Scientist: The target is a ferroxidase from Physalacriaceae: MLQGISSLSISRPFSTQPPPRYYGNSKTPPPQWIHRGDLAPDRYHEVSDHAMEALLDQLENLLDSEAQSNPDYEVEYSSGVLTLKLGEHGTYVINKQPPNKQIWLSSPQSGPKRYDYSEFDNKWWYWRDEKTLSDLLNEELQVILGKKPGIAL

The starting nanobody, numbered sequentially rather than by an antibody scheme, is: QLQLVESGGGLVQPGGSLRLSCEASGFTFSISVFYWYRQAPGKQRELVAFIKGPGRAGYADSVKGRFTISRDNAKNTVYLQMNSLRPEDTAIYYCAKFAVEDDELVMYWGKGTPVTVSS

This is the structural model for those sequences.
């Protein structure tokens, strides 16, 4: 029988080590470029201050457009903590969290969120719900205000 | 059970095109973010593109303008259209999705679909 010699010889050379074998659906820790607390301190402050200052500016413009209908709405930013007061709808608190290299958000609508910075798209992501900080605020403020807020961070 | 199944890979000449598909099941497709990663021989997996539930997408600089990610919520399928392919695009391409399990963030991967760009 020639079957064993020929078949084995052909199979052995072409079974040379392929890349690590795929085992169907698998799971791993997140890829290394998803930054959860590994930003350098200077980089963290750079990207987080940019986001917080842009957010403040955009919310101030938004509230100016609401002044006649909702004069009690206000936004403040001090020492890394942004407070957005929306009367009976409650208060959003959005703050830098330097020890974790995060931005934290407390929503009166949906509870706490903890955002990580993604260098891939330069956005702040909460990976648990797969939304950016902008996504969360646009969705919730649109319901509260009845119009698109246009938050772009 | 969460499942991701890629298809559409193959051998193609430089400058050619391929369209990859990823069928997804076991979770709410329409609100989920999906990722395409690739892994060249001897290298780590790298992010190629992602698409959000509403359809907004992001791309790695190396593929911007050549690759397009899209989704069809009716078919629970994500696509990667790859045009102007180059030898350096040779890799196993993976569909991926984040999930949270026991307060840990994990990445689920499909089986991968191999793409070879060669003369």
């Amino acid at each position: 029988m020639l079957q064993g010699i020929s078949s084995l010889s052909i199979s052995r050379p072409f079974s040379t080590q392929p890349p690590p074998r795929y085992y169907g659906n698998s799971k791993t820790p997140p890829p290394q470029w998803i930054h959860r607390g590994d930003l350098a301190p200077d980089r963290y402050h750079e990207v987080s201050d940019h986001a917080m200052e842009a957010l403040l500016d955009q919310l101030e413009n938004l509230l100016d457009s609401e002044a006649q209908s909702n004069p009690d709405y206000e936004v403040e930013y001090s020492s890394g903590v942004l407070t957005l007061k929306l009367g009976e709808h409650g208060t959003y608190v959005i703050n830098k969290q330097p020890p974790n290299k995060q931005i934290w958000l407390s929503s009166p609508q949906s509870g706490p969120k903890r955002y990580d910075y993604s260098e891939f798209d330069n956005k702040w992501w909460y990976w648990r719900d797969e939304k950016t900080l902008s996504d969360l605020l646009n969705e919730e403020l649109q319901v509260i205000l009845g119009k698109k807020p246009g938050i772009a961070l | 059970q969460l499942q991701l199944v890629e298809s559409g890979g193959g051998l193609v000449q430089p400058g050619g095109s391929l369209r990859l598909s990823c069928e997804a099941s076991g979770f709410t497709f329409s609100i989920s973010v999906f990722y395409w990663y690739r892994q060249a021989p001897g290298k780590q997996r790298e992010l190629v593109a992602f698409i959000k539930g509403p359809g907004r997408a992001g791309y790695a600089d190396s593929v911007k303008g050549r690759f397009t990610i899209s989704r069809d919520n009716a078919k629970n399928t994500v696509y990667l259209q790859m045009n102007s392919l180059r030898p350096e695009d040779t890799a196993i391409y993976y569909c991926a999705k984040f999930a949270v399990e026991d307060d840990e963030l994990v990445m689920y991967w499909g089986k991968g679909t191999p793409v070879t760009v060669s003369s």

All structures and binding effects here are computed, not measured.

What does K97V do in the nanobody's CDR3?

Colleague: K97 forms a salt bridge with target E130. With valine, predicted binding is much weaker, and the complex cannot be modelled reliably. The charge pair probably helps anchor the loop.

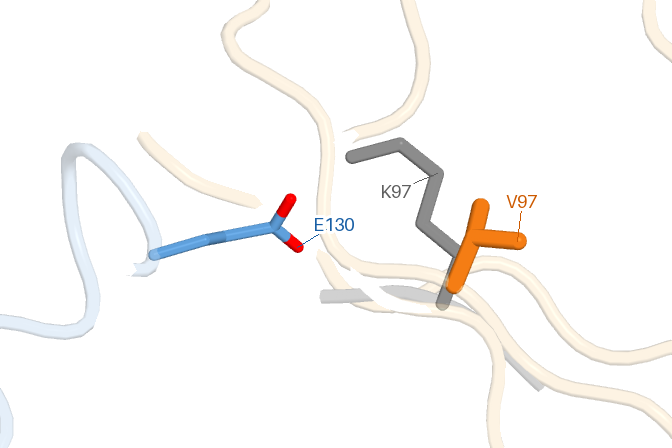
K97V beside target E130, with the old side chain gray, the new one orange and the target blue. These views use one predicted model apiece and draw its polar contacts as dashes; some don't hold up in repeat predictions, and the text doesn't count them.

Scientist: What about P54D in CDR2?

Colleague: P54 makes no lasting contact with the target. The mutant ranks better and becomes the parent. Aspartate makes none either, and although binder W109 now rests against target K27, the contacts don't clearly explain the gain.

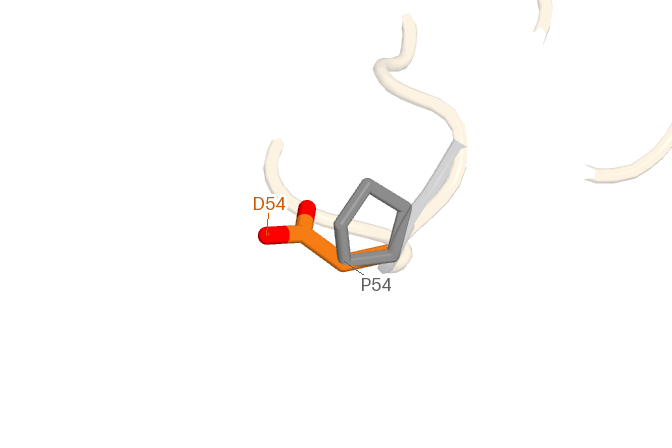
P54D, with no target residue near enough to draw.

Scientist: And D103W+L105W in CDR3?

Colleague: D103 pairs with target R128, while L105 lies against target P30 and W127. Predicted affinity falls sharply, with no dependable binding arrangement. Lost charge, added bulk or both could be responsible.

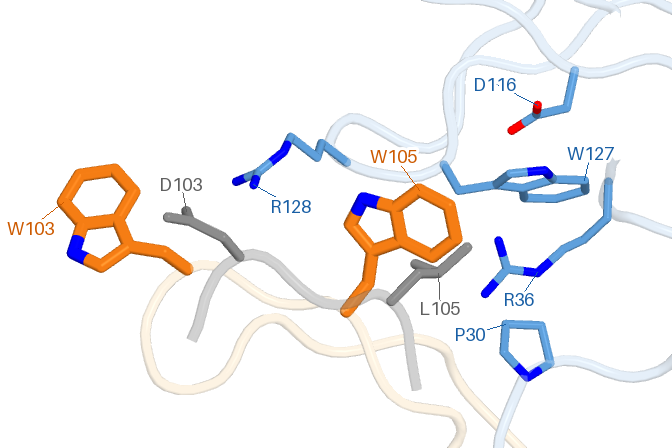
D103W+L105W among target P30, R36, W127 and R128.

Scientist: How does G58M+L105V fare?

Colleague: G58, in CDR2, grazes target F120, and L105 covers target P30 and W127. This mutant ranks far worse. Methionine only brushes target F120 and D121, while valine keeps leucine's partners and adds target R36. The nanobody shifts, and its Y35 leaves target W33. Either mutation might disturb the fit.

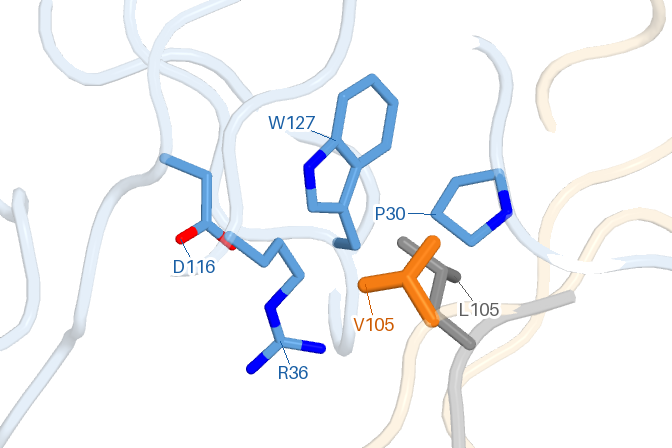
L105V with target P30, R36 and W127.

Scientist: What happens with K52E in CDR2?

Colleague: K52 lies along target W125 and forms a salt bridge with target D135. The reversal is expected to reduce affinity greatly. Glutamate holds neither partner, plausibly because D135 repels it. As the nanobody moves, its V33 loses packing against target E130, and its Y37 leaves target P31 and W33.

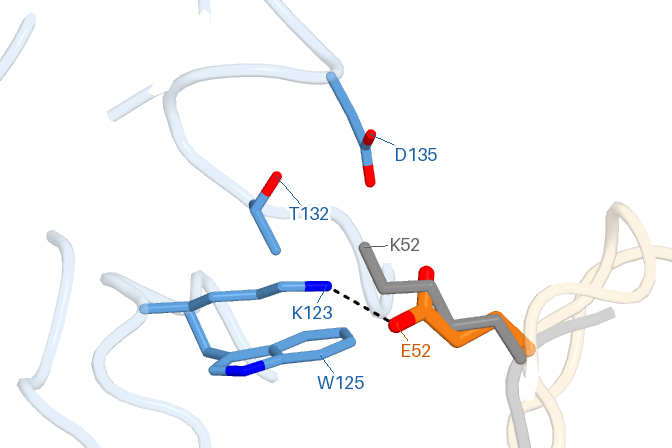
K52E near target W125 and D135.

Scientist: And V33I in CDR1?

Colleague: V33 sits against target E130 and makes a backbone hydrogen bond to it. Isoleucine is far inferior by the score, and the nanobody's placement becomes uncertain. Even one more carbon may be hard to accommodate here.

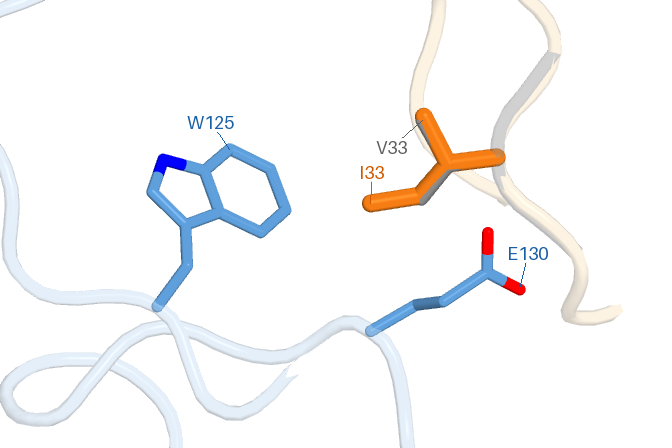
V33I beside target W125 and E130.

Scientist: What does F98L do in CDR3?

Colleague: F98 touches target P30, P31, I34 and W127. Predicted affinity rises markedly, so F98L joins P54D in the parent. Leucine keeps P30 and W127 and reaches target E130, while binder W109 loses target K27. A smaller, more flexible hydrophobic side chain may fit this patch better than a ring.

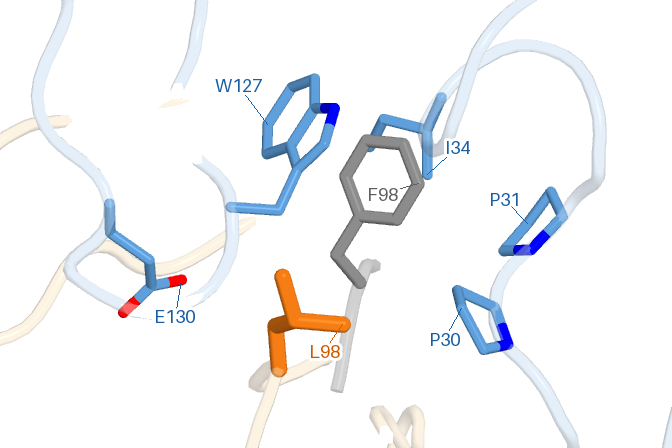
F98L among target P30, P31, I34, W127 and E130.

Scientist: How about R56N+L105W?

Colleague: R56, in CDR2, forms a salt bridge with target D135, and L105 now contacts target P30, W127 and R128. Predicted binding is far weaker, and no trustworthy complex emerges. Tryptophan may crowd the site, but its effect isn't separated from that of R56N.

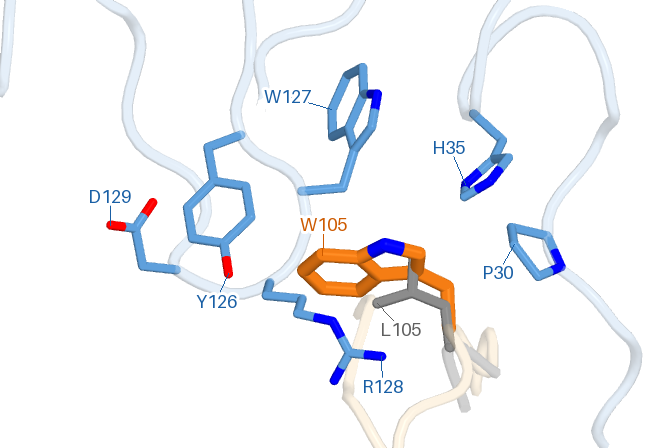
L105W with target P30, H35, W127 and R128.

Scientist: What if the mutation is V33K?

Colleague: In this parent, V33 rests against target E130. The mutant ranks much worse, with no settled placement. Lysine could in principle pair with that glutamate, but is probably too long for the space.

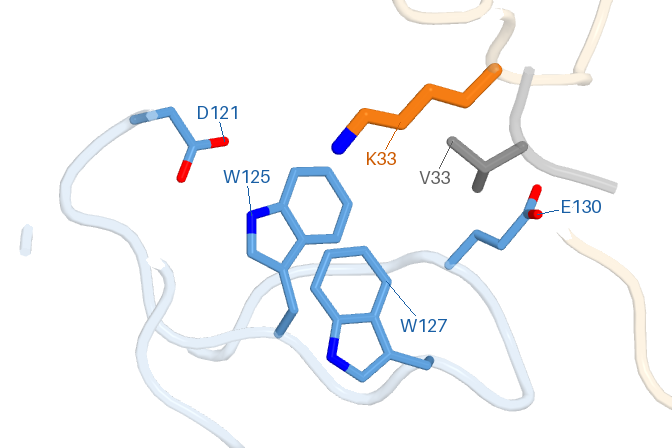
V33K near target D121, W125, W127 and E130.

Scientist: And L105E?

Colleague: L105 nestles against target P30, W127 and R128. Predicted affinity falls steeply, and the binding geometry is unresolved. Despite the nearby arginine, a carboxylate likely pays too much to shed water against proline and tryptophan rings.

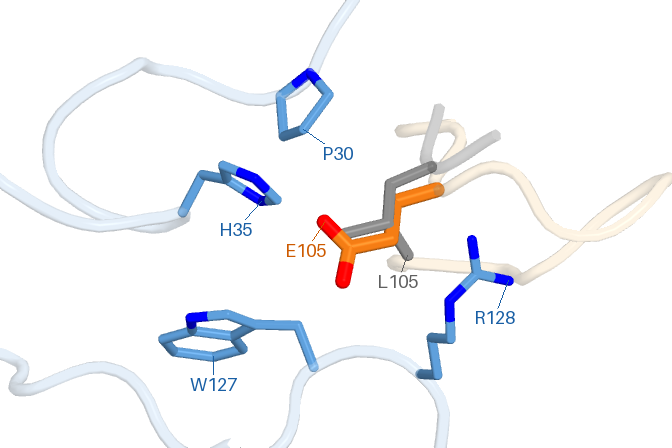
L105E among target P30, H35, W127 and R128.

Scientist: What about M107V in CDR3?

Colleague: M107 shares a backbone-to-backbone hydrogen bond with target T28 and touches target P31. The mutant ranks about the same, so the parent stays. The nanobody shifts, valine contacts target P30 instead of P31, and binder L98 picks up target I34. The backbone bond survives, and the new packing may offset the loss.

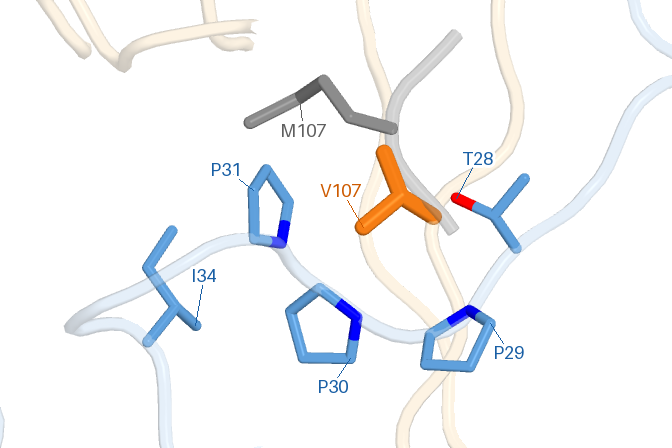
M107V beside target T28, P30, P31 and I34.

Scientist: How does V33Y+Y59L compare?

Colleague: V33 meets target E130, while Y59 in CDR2 only skims target F120. The pair is expected to reduce affinity substantially, and its position on the target is unclear. Crowding by tyrosine would fit the other mutations at binder position 33, though Y59L may contribute.

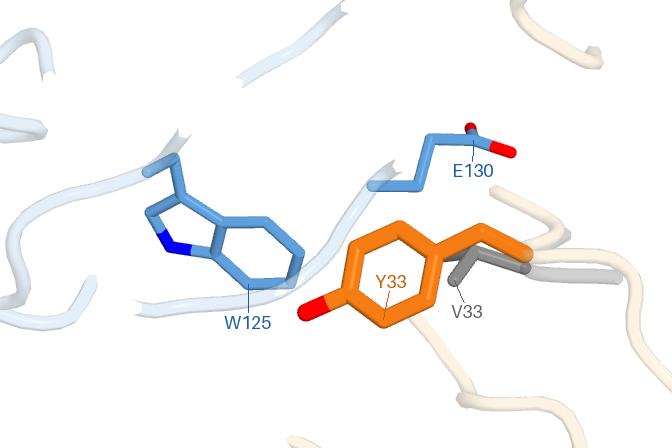
V33Y next to target W125 and E130.

Scientist: And M107I?

Colleague: The parent's methionine bonds through its backbone to target T28 and leans on target P31. Predicted binding is weaker with isoleucine. Both contacts persist, although the nanobody shifts. They don't explain why valine is tolerated and isoleucine less so.

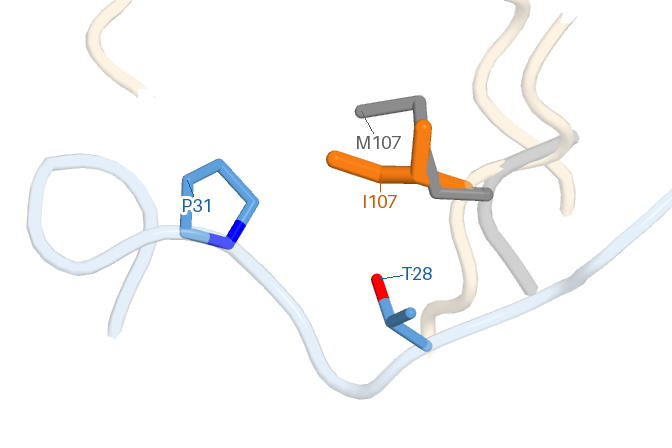
M107I with target T28 and P31.

Scientist: What comes of V33I+K52Q?

Colleague: V33 touches target E130, and K52 engages target W125 and D135. This mutant is much inferior by the score. Isoleucine contacts W125 and E130, with a backbone hydrogen bond to the latter. Glutamine keeps W125 but offers D135 a neutral hydrogen bond in place of the salt bridge. The nanobody moves, its A60 leaves target F120, and its D103 loses a backbone hydrogen bond to target R128. Extra bulk and lost charge could both matter.

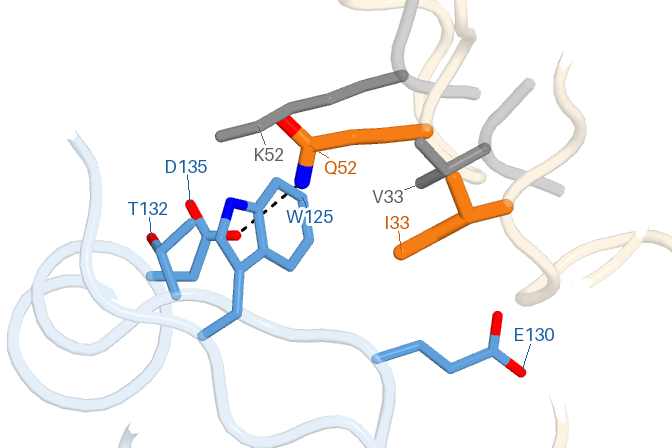
V33I+K52Q among target W125, E130, T132 and D135.

Scientist: What does R56E do?

Colleague: R56 pairs with target D135. Predicted affinity is essentially unchanged, and the parent keeps arginine. The nanobody shifts, with glutamate near the like-charged D135. This salt bridge seems dispensable, perhaps because water screens the charges there.

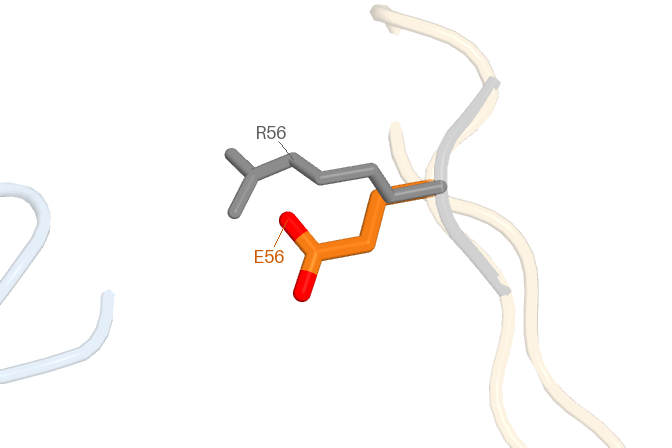
R56E, with no target residue close enough to show.

Scientist: And F50P+Y108T?

Colleague: F50 in CDR2 spans target F120, D121 and W125, while Y108 in CDR3 lies against target K27. The mutant ranks far worse and yields no reliable complex. Both aromatic surfaces are gone, and proline may distort the backbone, but the effects can't be separated.

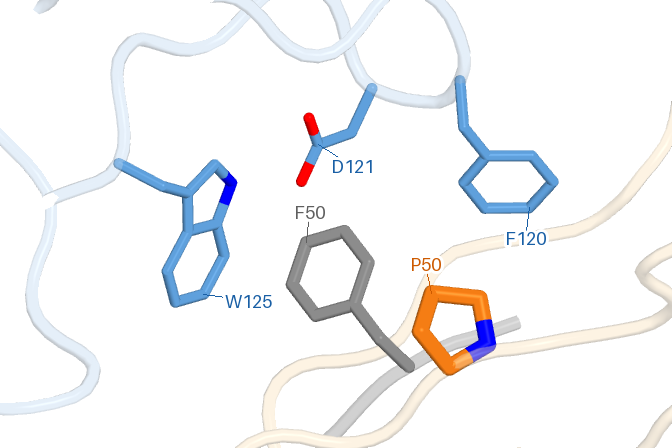
F50P facing target F120, D121 and W125.

Scientist: How about E101Y in CDR3?

Colleague: E101 makes a salt bridge with target K27. With tyrosine, predicted binding is much weaker and the orientation is in doubt. A neutral ring presumably cannot replace the attraction to that lysine.

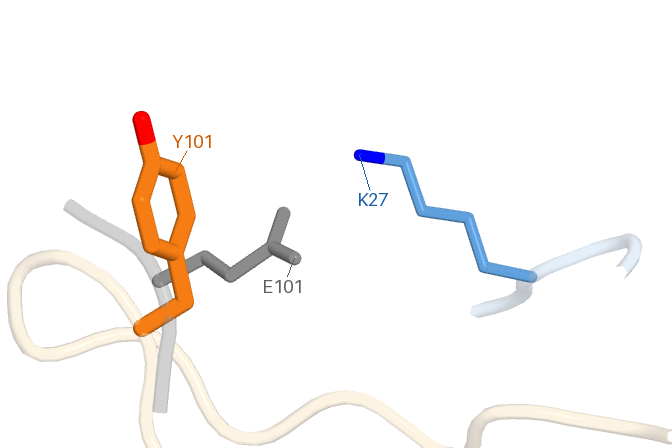
E101Y beside target K27.

Scientist: What happens with F34M+G58A?

Colleague: F34 in CDR1 has no consistent target contact, and G58 just grazes target F120. Together the mutations are expected to enhance affinity, and both are kept. Methionine still has no stable partner on the target, while alanine's methyl group settles against F120. That packing may help, though an indirect effect of F34M is also possible.

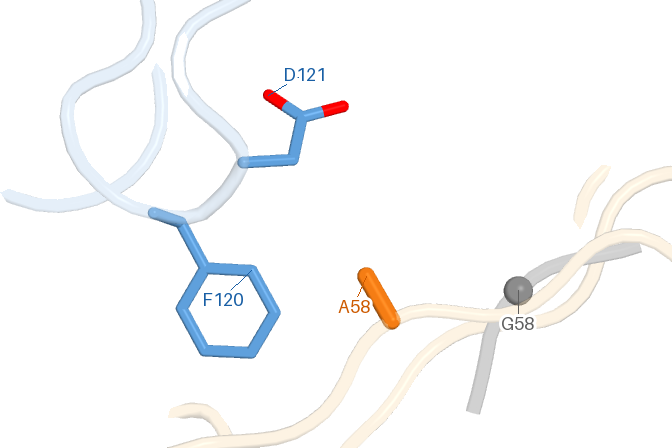
G58A near target F120 and D121.

Scientist: Which design ranks best overall?

Colleague: The one carrying F34M+P54D+G58A+F98L, which ranks far better than the start and has a confidently predicted interface: QLQLVESGGGLVQPGGSLRLSCEASGFTFSISVMYWYRQAPGKQRELVAFIKGDGRAAYADSVKGRFTISRDNAKNTVYLQMNSLRPEDTAIYYCAKLAVEDDELVMYWGKGTPVTVSS

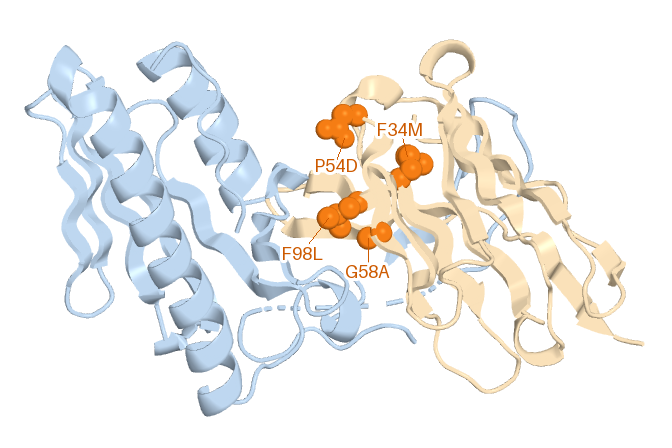
The final complex, with the target pale blue, the nanobody pale orange and the side chains of F34M+P54D+G58A+F98L as orange spheres.

Scientist: What does this target want from a binder?

Colleague: The predictions favor matched charges around closely fitted hydrophobic patches. They support lysines at binder positions 52 and 97, facing target D135 and E130, and glutamate at 101, facing target K27. Binder D103 pairs with target R128, though its contribution isn't isolated, while the charge at binder position 56 appears to matter little.

Against target P30 and W127, they favor leucines at binder positions 98 and 105. Near target F120 and W125, the best design has an aromatic F50, a small A58 and a compact V33. Its M107 and W109 hold target T28 and S26 through backbone hydrogen bonds, and valine is tolerated at 107. It also keeps D54 and M34, which have no evident contact role.

On the binder, the predictions argue against enlarging V33, giving up the charges at 52, 97 or 101, and placing glutamate at 105 or isoleucine at 107. Tryptophan or valine at 105 and proline at 50 also look unfavorable, although that evidence comes only from paired mutations.